# Mutating an antibody against a DUF6129 protein

The target is a DUF6129 domain-containing protein from Betaproteobacteria.

Target sequence, possibly a single domain: MISNDILGAVAAMVSEQGAGEAVVSTMRVRWPNLRFTYCSDDDMPPRLGPALTGPGFNLYLIANGDHCLALTKDPDVAIGVVVAEVVED

Starting antibody Fv, numbered sequentially along each chain: VH: QVQLQESGPGLVKPSQTLSLTCTVSAYSITSGYTWNWIRQHPGKGLEWIGYISYRGRIRYNPSLKSRVTISRDTSKNQFSLKLSSVTAADTAVYYCARIAIWSDDDSWGQGTTLTVSS VL: DIQMTQSPSSLSASVGDRVTITCRASQNIDFILAWYQQKPGKVPKPLIYSASRLHSGVPSRFSGSGSGTDFTLTISSLQPEDVATYFCHQLMQIPYTFGAGTKLELK

This is the structural model for those sequences.
Amino acid sequence: MISNDILGAVAAMVSEQGAGEAVVSTMRVRWPNLRFTYCSDDDMPPRLGPALTGPGFNLYLIANGDHCLALTKDPDVAIGVVVAEVVED
Amino acid sequence: QVQLQESGPGLVKPSQTLSLTCTVSAYSITSGYTWNWIRQHPGKGLEWIGYISYRGRIRYNPSLKSRVTISRDTSKNQFSLKLSSVTAADTAVYYCARIAIWSDDDSWGQGTTLTVSS
Amino acid sequence: DIQMTQSPSSLSASVGDRVTITCRASQNIDFILAWYQQKPGKVPKPLIYSASRLHSGVPSRFSGSGSGTDFTLTISSLQPEDVATYFCHQLMQIPYTFGAGTKLELK
């Protein structure tokens, strides 16, 4: 379960500190029971829209799939967040 | 189902510009994913050259950035690689690839051999 | 740049053996790692994405595990058609980098 409050807090951290591994490492300390990873938004599946859009980044949700992590749109099954950097052209 | 096919000259002289084209069928290069160039040197590992994303954003390997240009022609569903000032060190098999890190949608072309020879 | 170190560089094994190939990243890549199989004269074939997810059509004897910096590709029971070179590939940070490969041969 990933609440709107958690997504909002994650978004605020990325807005303040910038997208990257450093801010994601801070998230892992703050929410030790959640999964966090960082990548380029260019790598995200086109049919899966972000859970939250911010300046220079998108947030996506991670869930447990069959024995593996998978992207989801459903916050109720979500166990983590992908911080996806939107690189300006 | 998606298919990628490289085309290009096979042999290029030193100091010339290599030009390769990847033709994509059964999927639009503007619909998703990153569209990559990767090369494999003889008897060696793989080297990522760069990509153009479905949005048109271009990223390069910094080691090649000064010599490489990637572009696309969306009306032909093609993307292309130009590598300038080639030397013998650029001799390799060149692949184009659709890369998907979150799904099983990776697809590679068959590869085309470029030889740089006087 | 993130360097990918594969181990071993080559190995020989018999049909039916359990084979383990490792890949270590020079810094954290979470689970954003792929494995490829390349047979002689052929294009690399995708095996594993997201460290542990099998591509469609890959036999179930292949599995991937690991996160962070240490990753493993396992073949539970080696078959003759598994003779190939295996590469790991990180997709977290540009430049995207490959391991140097592990050449697997039959005894």
């Amino acid at each position: 379960m990933i609440s709107n409050d958690i997504l909002g807090a994650v978004a605020a951290m990325v807005s303040e500190q910038g997208a990257g591994e450093a801010v994601v490492s801070t998230m892992r300390v703050r929410w030790p029971n959640l999964r966090f990873t960082y990548c380029s938004d260019d790598d995200m599946p086109p049919r899966l829209g972000p859970a939250l859009t911010g300046p220079g980044f998108n947030l996506y949700l991670i869930a447990n799939g069959d024995h593996c992590l998978a992207l989801t749109k459903d916050p109720d099954v979500a166990i983590g967040v992908v911080v996806a950097e939107v690189v300006e052209d | 189902q998606v298919q990628l096919q490289e085309s290009g000259p096979g042999l290029v002289k030193p100091s010339q510009t290599l030009s390769l084209t990847c033709t994509v069928s059964a999927y639009s290069i503007t619909s998703g994913y990153t569209w990559n160039w990767i090369r494999q040197h003889p008897g060696k590992g793989l080297e990522w050259i760069g990509y153009i994303s479905y949005r048109g954003r271009i990223r390069y390997n910094p080691s090649l950035k000064s010599r490489v240009t990637i572009s696309r022609d969306t009306s032909k569903n093609q993307f292309s690689l130009k590598l300038s000032s080639v030397t013998a060190a650029d001799t390799a098999v060149y692949y184009c690839a659709r890369i998907a890190i979150w799904s099983d949608d990776d697809s590679w072309g068959q590869g085309t051999t470029l030889t740089v020879s006087s | 740049d993130i360097q990918m170190t594969q181990s071993p560089s080559s190995l020989s094994a018999s049909v039916g053996d359990r084979v383990t190939i490792t890949c270590r990243a020079s810094q954290n890549i979470d689970f954003i790692l792929a494995w490829y199989q390349q047979k002689p004269g052929k294009v690399p074939k995708p095996l594993i994405y997201s460290a542990s997810r099998l591509h469609s059509g890959v036999p179930s004897r292949f599995s991937g595990s690991g996160s962070g910096t240490d990753f493993t590709l396992t073949i539970s029971s080696l078959q003759p058609e598994d003779v190939a070179t295996y590469f790991c590939h990180q997709l977290m940070q540009i430049p995207y980098t490959f391991g140097a490969g592990t050449k697997l041969e039959l005894k």

Nothing here is measured in a laboratory; all structures and effects on binding are computed predictions.

## 1. What does serine do at VL position 30?

The first candidate carries VL D30S in CDR-L1. Asp30 forms a salt bridge with target Arg28 and rests against Thr37 with a hydrogen bond, though it also sits near the like-charged Glu21.

Predicted affinity is far lower, so the starting design remains the current lead. The candidate has no reliably modelled binding position. In this version of the loop, the salt bridge may be an anchor worth more than any relief from repulsion.

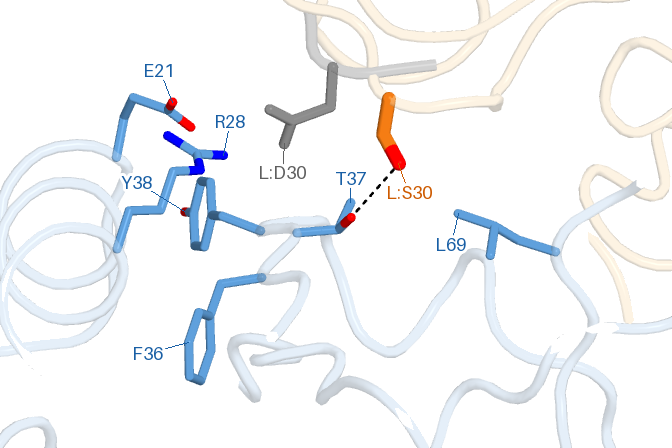
VL D30S near target Glu21, Arg28 and Thr37, with the old side chain in gray, the new one in orange and target residues in blue. Only one of the repeated predictions is pictured each time, with dashes for its possible hydrogen bonds; the text goes by what most predictions agree on, which may be fewer bonds.

## 2. How does that serine fare alongside histidine and tyrosine?

This candidate combines VL D30S with VL F31Y and VH Y51H. Besides the Asp30 contacts, it puts at stake VL Phe31, which lies against target Thr37 and Leu69, and VH Tyr51 in CDR-H2, which touches and hydrogen-bonds to target Asp42.

Again predicted affinity is much lower, and the mutations are dropped. The complex is too uncertain for its contacts to be read. D30S alone produces a similar loss, so we can say only that the other two changes do not rescue it.

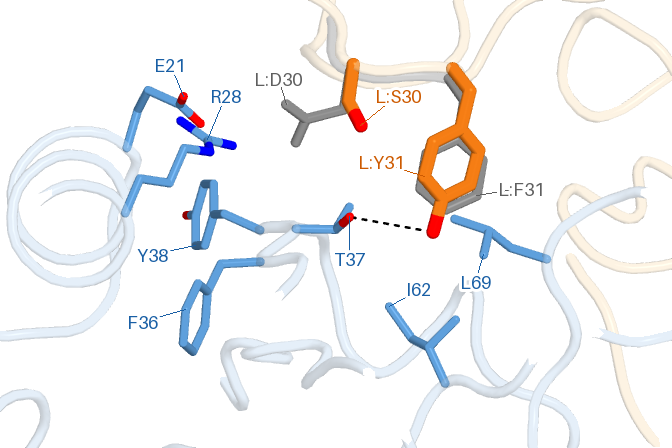
VL D30S and F31Y, with target Arg28, Thr37, Ile62 and Leu69.

## 3. What if smaller residues replace two aromatic rings?

VH Y51V and VL F31N replace the rings that meet target Asp42 and the Thr37–Leu69 patch, respectively. They come with VH S31K, at a CDR-H1 serine that only grazes target Pro46.

The candidate has lower predicted affinity than the current lead and is set aside. Val51 keeps no lasting contact, Asn31 merely brushes Leu69, and Lys31 stays as peripheral as the serine. Lost aromatic packing is a plausible cause, but the blame cannot be divided among the mutations.

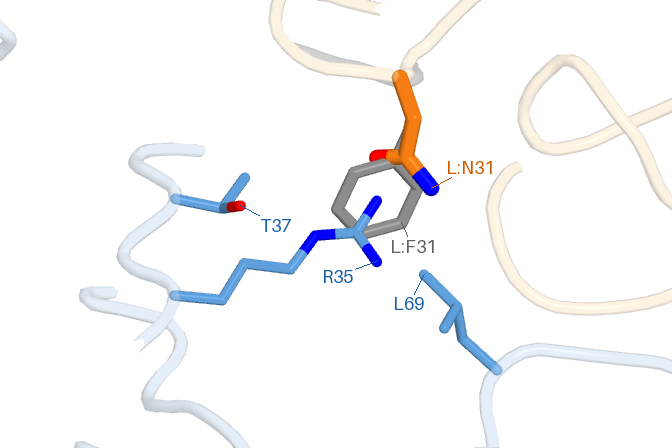
VL F31N beside target Arg35, Thr37 and Leu69.

## 4. Does charge matter at VL position 53?

VL R53Q neutralizes a CDR-L2 arginine that leans on Cys68, in a target loop.

Predicted affinity is about the same, and the lead keeps its arginine. Gln53 also reaches Cys68, while VL Phe31 slips off target Thr37. The contact with Cys68 apparently needs no positive charge.

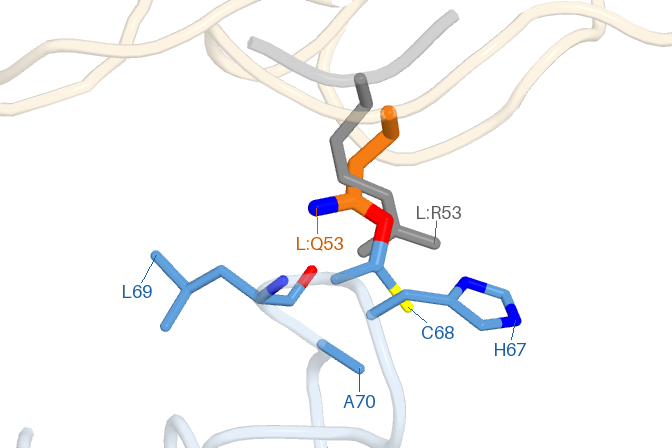
VL R53Q next to target His67, Cys68 and Leu69.

## 5. What does a ring do at VH position 53?

VH S53Y enlarges a CDR-H2 serine that sits against Asp42, the middle of three consecutive helical aspartates on the target.

The swap leaves predicted affinity essentially unchanged and is not adopted. Tyr53 still touches Asp42, but VH Arg55 loses its salt bridge to target Asp41. There seems to be room for the ring, though it finds no new partner.

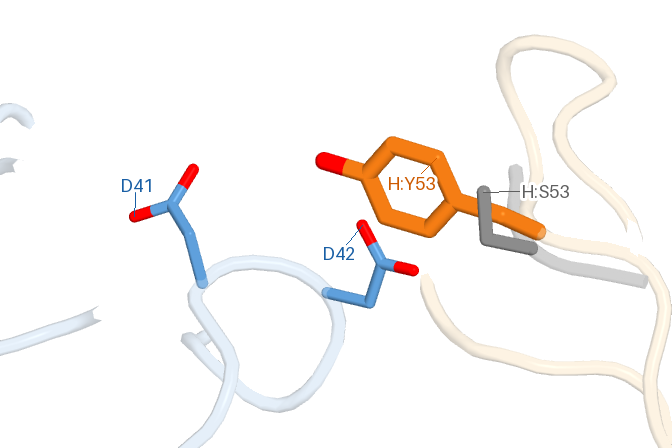
VH S53Y with target Asp41 and Asp42.

## 6. How does arginine compare with tyrosine at VH position 27?

VH Y27R changes a CDR-H1 residue that makes only glancing contact with target Pro46.

Predicted affinity hardly moves, so the lead stands. Arg27 has no persistent contact with the target. The position is probably too far out for its charge to engage the acidic residues.

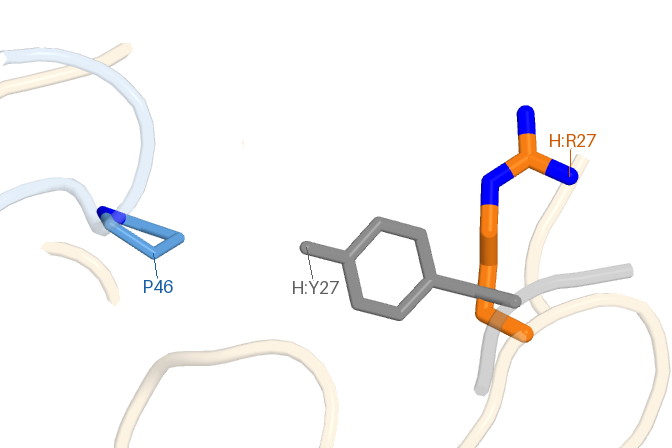
VH Y27R and target Pro46.

## 7. What happens when VH position 32 gains a side chain?

VH G32D replaces a CDR-H1 glycine that just skims Pro46, in the loop following the target's aspartates.

Predicted affinity is higher, and this candidate becomes the current lead. Asp32 settles against Pro46, and VH Ile101 in CDR-H3 picks up a contact with target Cys39. No salt bridge appears, so the benefit likely comes from filling space or from steadying a loop that glycine leaves flexible.

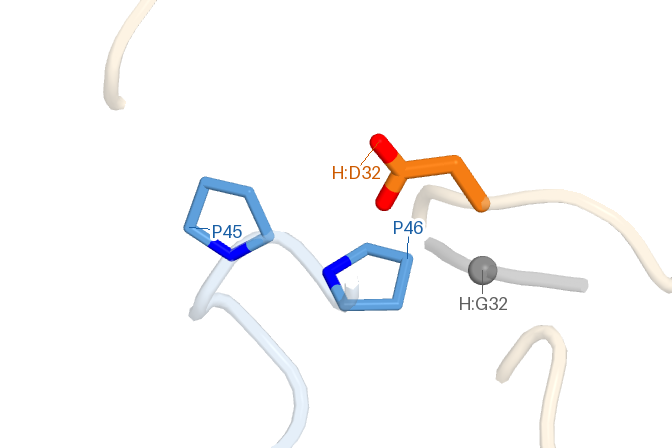
VH G32D beside target Pro45 and Pro46.

## 8. Can lysine stand in for VH Arg57?

VH R57K keeps the positive charge in CDR-H2 but changes its shape. In the current lead, Arg57 lies against target Asp42 and forms a salt bridge with it.

The two designs are about level in predicted affinity, and arginine stays. Lys57 lacks the salt bridge but touches Asp42 and Asp89 and hydrogen-bonds to the backbone of Val87. VH Asp32 also reaches target Pro45. These gains may simply offset the loss.

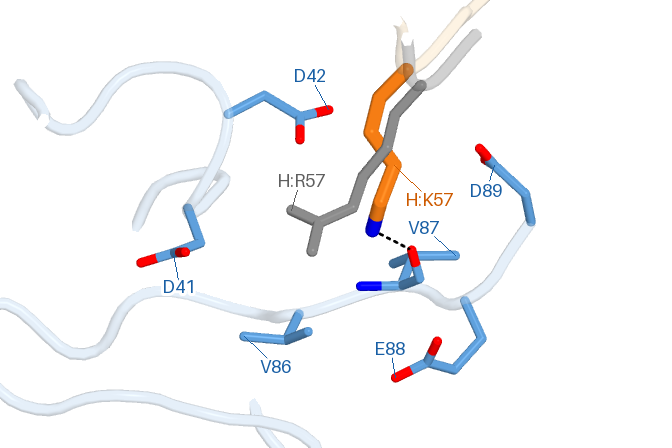
VH R57K among target Asp42, Val87 and Asp89.

## 9. Tyrosine or arginine opposite target Asp43?

VL Y96R alters the CDR-L3 tyrosine that hydrogen-bonds to target Asp43.

The result is higher predicted affinity, and Arg96 joins VH Asp32 in the current lead. The hydrogen bond becomes a salt bridge, the likely source of the gain at so acidic a site. Other contacts shuffle: VH Asp32 meets target Pro45, VH Ile101 leaves Cys39, and VL Asn28 replaces VL Met92 in packing against Glu21.

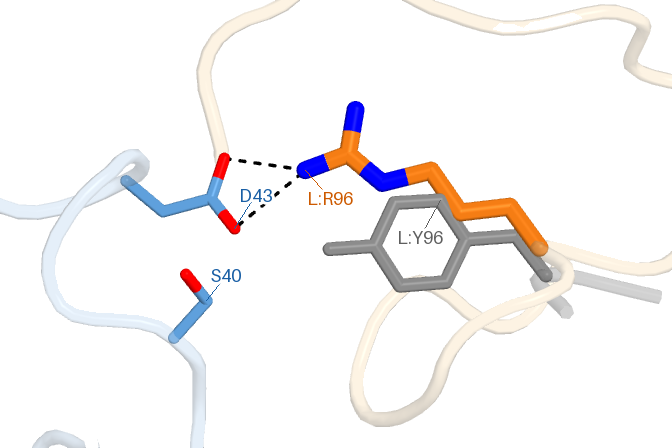
VL Y96R with target Ser40 and Asp43.

## 10. How do serine, tryptophan and asparagine work together in VL?

This candidate brings together VL D30S, F31W and R53N. In the current lead, Asp30 touches and hydrogen-bonds to target Thr37, and Phe31 covers Thr37 and Leu69. Arg53 rests on Cys68 and hydrogen-bonds to the backbone of Asp66.

Predicted affinity comes out higher, and all three mutations pass into the current lead. Trp31 spreads over target Arg35, Phe36, Thr37, Ile62 and Leu69, all in strands. Ser30 hydrogen-bonds to Arg28, Thr37 and the Phe36 backbone, while Asn53 keeps only the Cys68 contact. Nearby, VL Asn28 trades its packing on Glu21 for a hydrogen bond to Arg28, VL Ile32 reaches Thr37, and VL Met92 returns to Glu21.

D30S now belongs to an improvement, unlike in candidates 1 and 2. Perhaps the larger ring seats CDR-L1 in a way that suits serine, but this candidate cannot single out any one mutation.

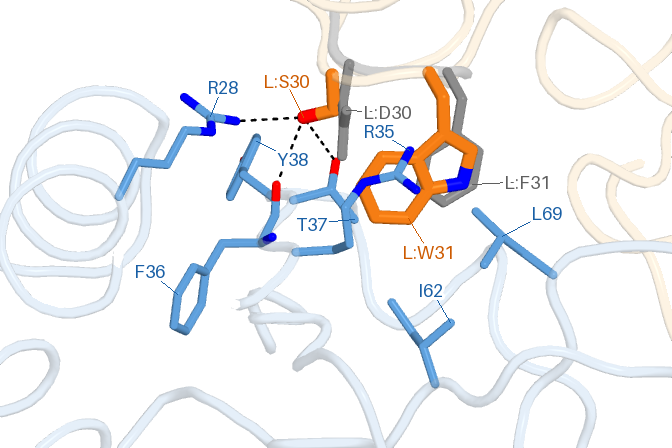
VL D30S and F31W against target Arg28, Arg35, Phe36, Thr37, Ile62 and Leu69.

## 11. What does a hydrophobic residue do at VH position 57?

VH R57I replaces an arginine that now forms salt bridges with target Asp42 and Asp89, and that touches Val87 and hydrogen-bonds to its backbone.

There is little change in predicted affinity, and the mutation is not kept. Ile57 packs against the same residues without the polar bonds. VH Thr34 and Tyr51 let go of Asp42, but VH Ser53, Tyr54 and Arg55 take it up with a hydrogen bond, packing and a salt bridge, respectively. CDR-H2 seems to have more than one way of holding this aspartate.

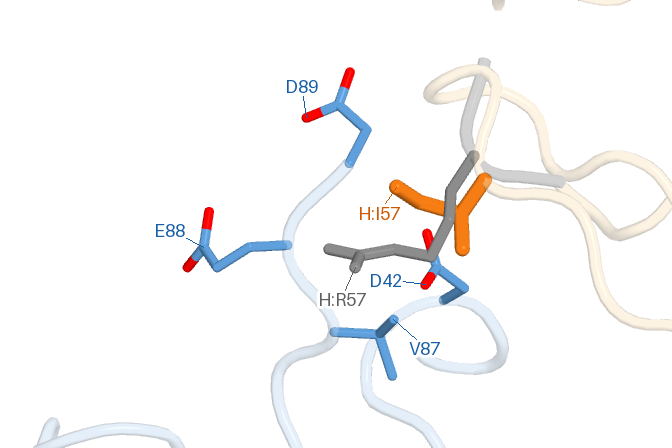
VH R57I near target Asp42, Val87 and Asp89.

## 12. Does the hydroxyl of VH Tyr54 matter?

VH Y54F removes the hydroxyl from a CDR-H2 tyrosine that lies on target Pro46 and hydrogen-bonds to the backbone of Met44.

Predicted affinity holds roughly steady, and the lead is unchanged. Phe54 stays on Pro46 without the hydrogen bond. That bond probably contributes little, as often happens when water can take its place.

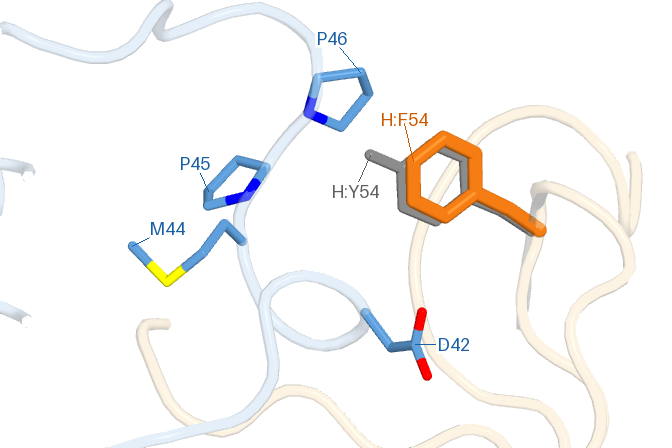
VH Y54F with target Met44, Pro45 and Pro46.

## 13. What does lysine do on its own at VH position 31?

VH S31K, previously part of candidate 3, is now the only mutation. Ser31 still has just a faint contact with target Pro46.

No clear difference in predicted affinity emerges, so serine remains. Lys31 is equally marginal at the interface. This suggests that the aromatic replacements drove the loss in candidate 3, although the background has since changed.

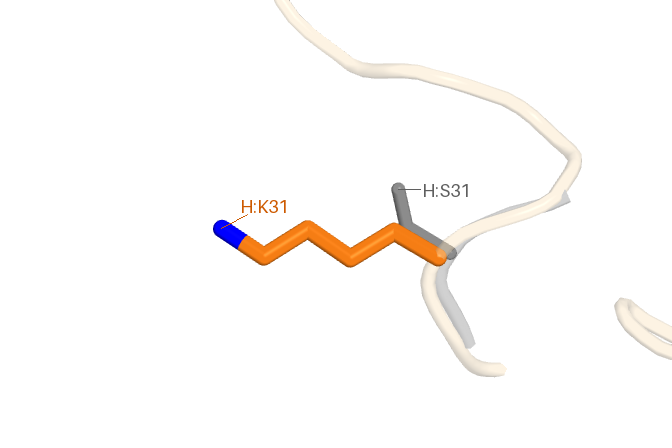
VH S31K, with no target residue near enough to be drawn.

## 14. Serine or aspartate next to VL Trp31?

VL S30D restores the starting residue. Ser30 currently sits against target Thr37 and hydrogen-bonds to it, to Arg28 and to the Phe36 backbone.

Predicted affinity is far lower, and the lead keeps serine. Asp30 regains the Arg28 salt bridge and holds on to Thr37, but it loses the Phe36 bond and again lies near Glu21. VL Trp31 loses target Arg35, VL Ile32 loses Thr37, and VL Asn28 switches its hydrogen bond from Arg28 to Glu21.

This isolates serine as important in the current lead, even though it is very costly in the starting design. The likeliest reading is that positions 30 and 31 are coupled: aspartate anchors the loop beside phenylalanine but hinders the fit of tryptophan. The other intervening mutations may also play a part.

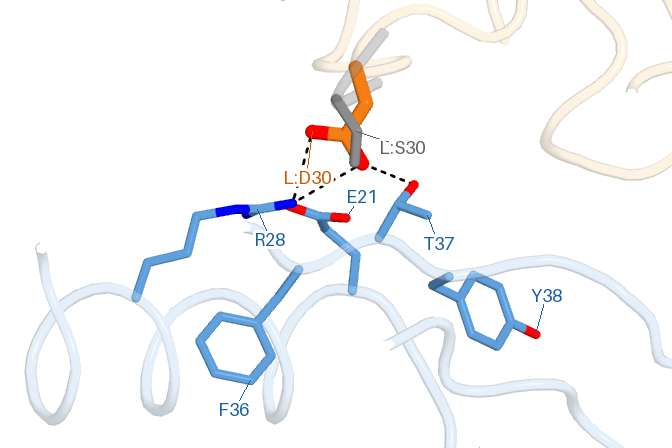
VL S30D among target Glu21, Arg28, Phe36 and Thr37.

## 15. Does the ring of VH Tyr54 matter?

VH Y54N puts a small polar residue in place of the tyrosine that contacts target Pro46 and the Met44 backbone.

Predicted affinity is much as before, and tyrosine is retained. Asn54 only brushes Asp42 and Pro46. Together with Y54F, this implies that neither the hydroxyl nor the ring carries much weight, for reasons the contacts alone do not reveal.

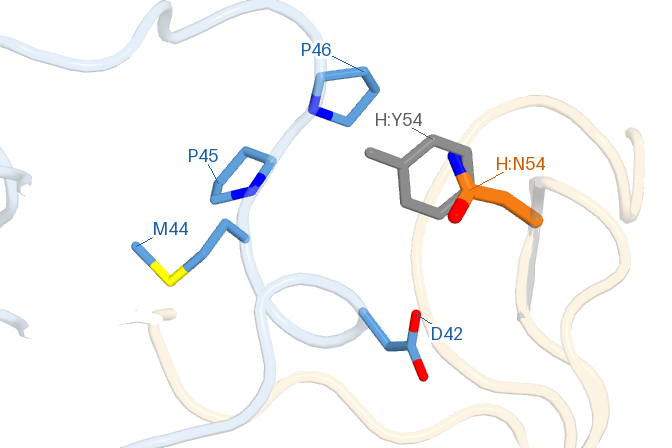
VH Y54N beside target Asp42, Met44 and Pro46.

## What does this target want from a binder?

The best design overall is candidate 10, which carries VH G32D and VL D30S, F31W, R53N and Y96R. Its modelled interface is confident, and its predicted affinity is far higher than that of the starting design.

Final sequence: VH: QVQLQESGPGLVKPSQTLSLTCTVSAYSITSDYTWNWIRQHPGKGLEWIGYISYRGRIRYNPSLKSRVTISRDTSKNQFSLKLSSVTAADTAVYYCARIAIWSDDDSWGQGTTLTVSS VL: DIQMTQSPSSLSASVGDRVTITCRASQNISWILAWYQQKPGKVPKPLIYSASNLHSGVPSRFSGSGSGTDFTLTISSLQPEDVATYFCHQLMQIPRTFGAGTKLELK

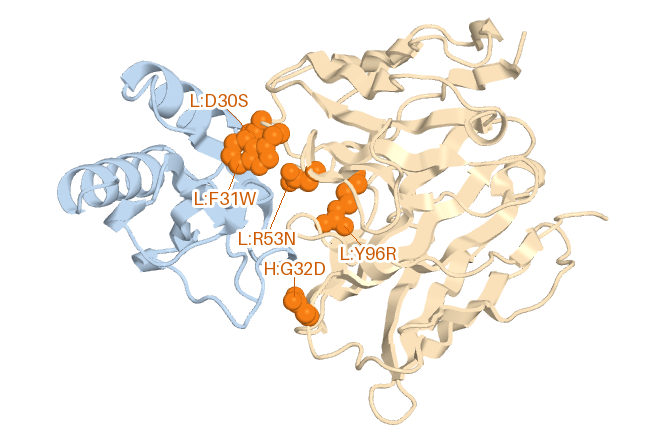
The whole final complex, with the target in pale blue, the binder in pale orange and side chains that differ from the start as orange spheres.

At the target's acidic helix, the predictions favor arginine at VL 96, paired with Asp43. VH Arg55, Arg57 and Tyr51 hold Asp41 and Asp42, though position 57 also accepts lysine or isoleucine. Against target Pro46, aspartate is preferred to glycine at VH 32. VH Trp102 covers target Met44, Leu71 and Val82, but its importance is untested.

On the strands around target Thr37, the predictions favor a large aromatic at VL 31 together with a small hydrogen-bonding residue at VL 30, here tryptophan and serine. They argue against serine beside the original phenylalanine, aspartate beside the tryptophan, and shrinking VH Tyr51 and VL Phe31 together. VH 27, 31, 53 and 54 and VL 53 tolerate the single changes tried, and extra positive charge at the rim brings no predicted gain without an acidic partner in reach.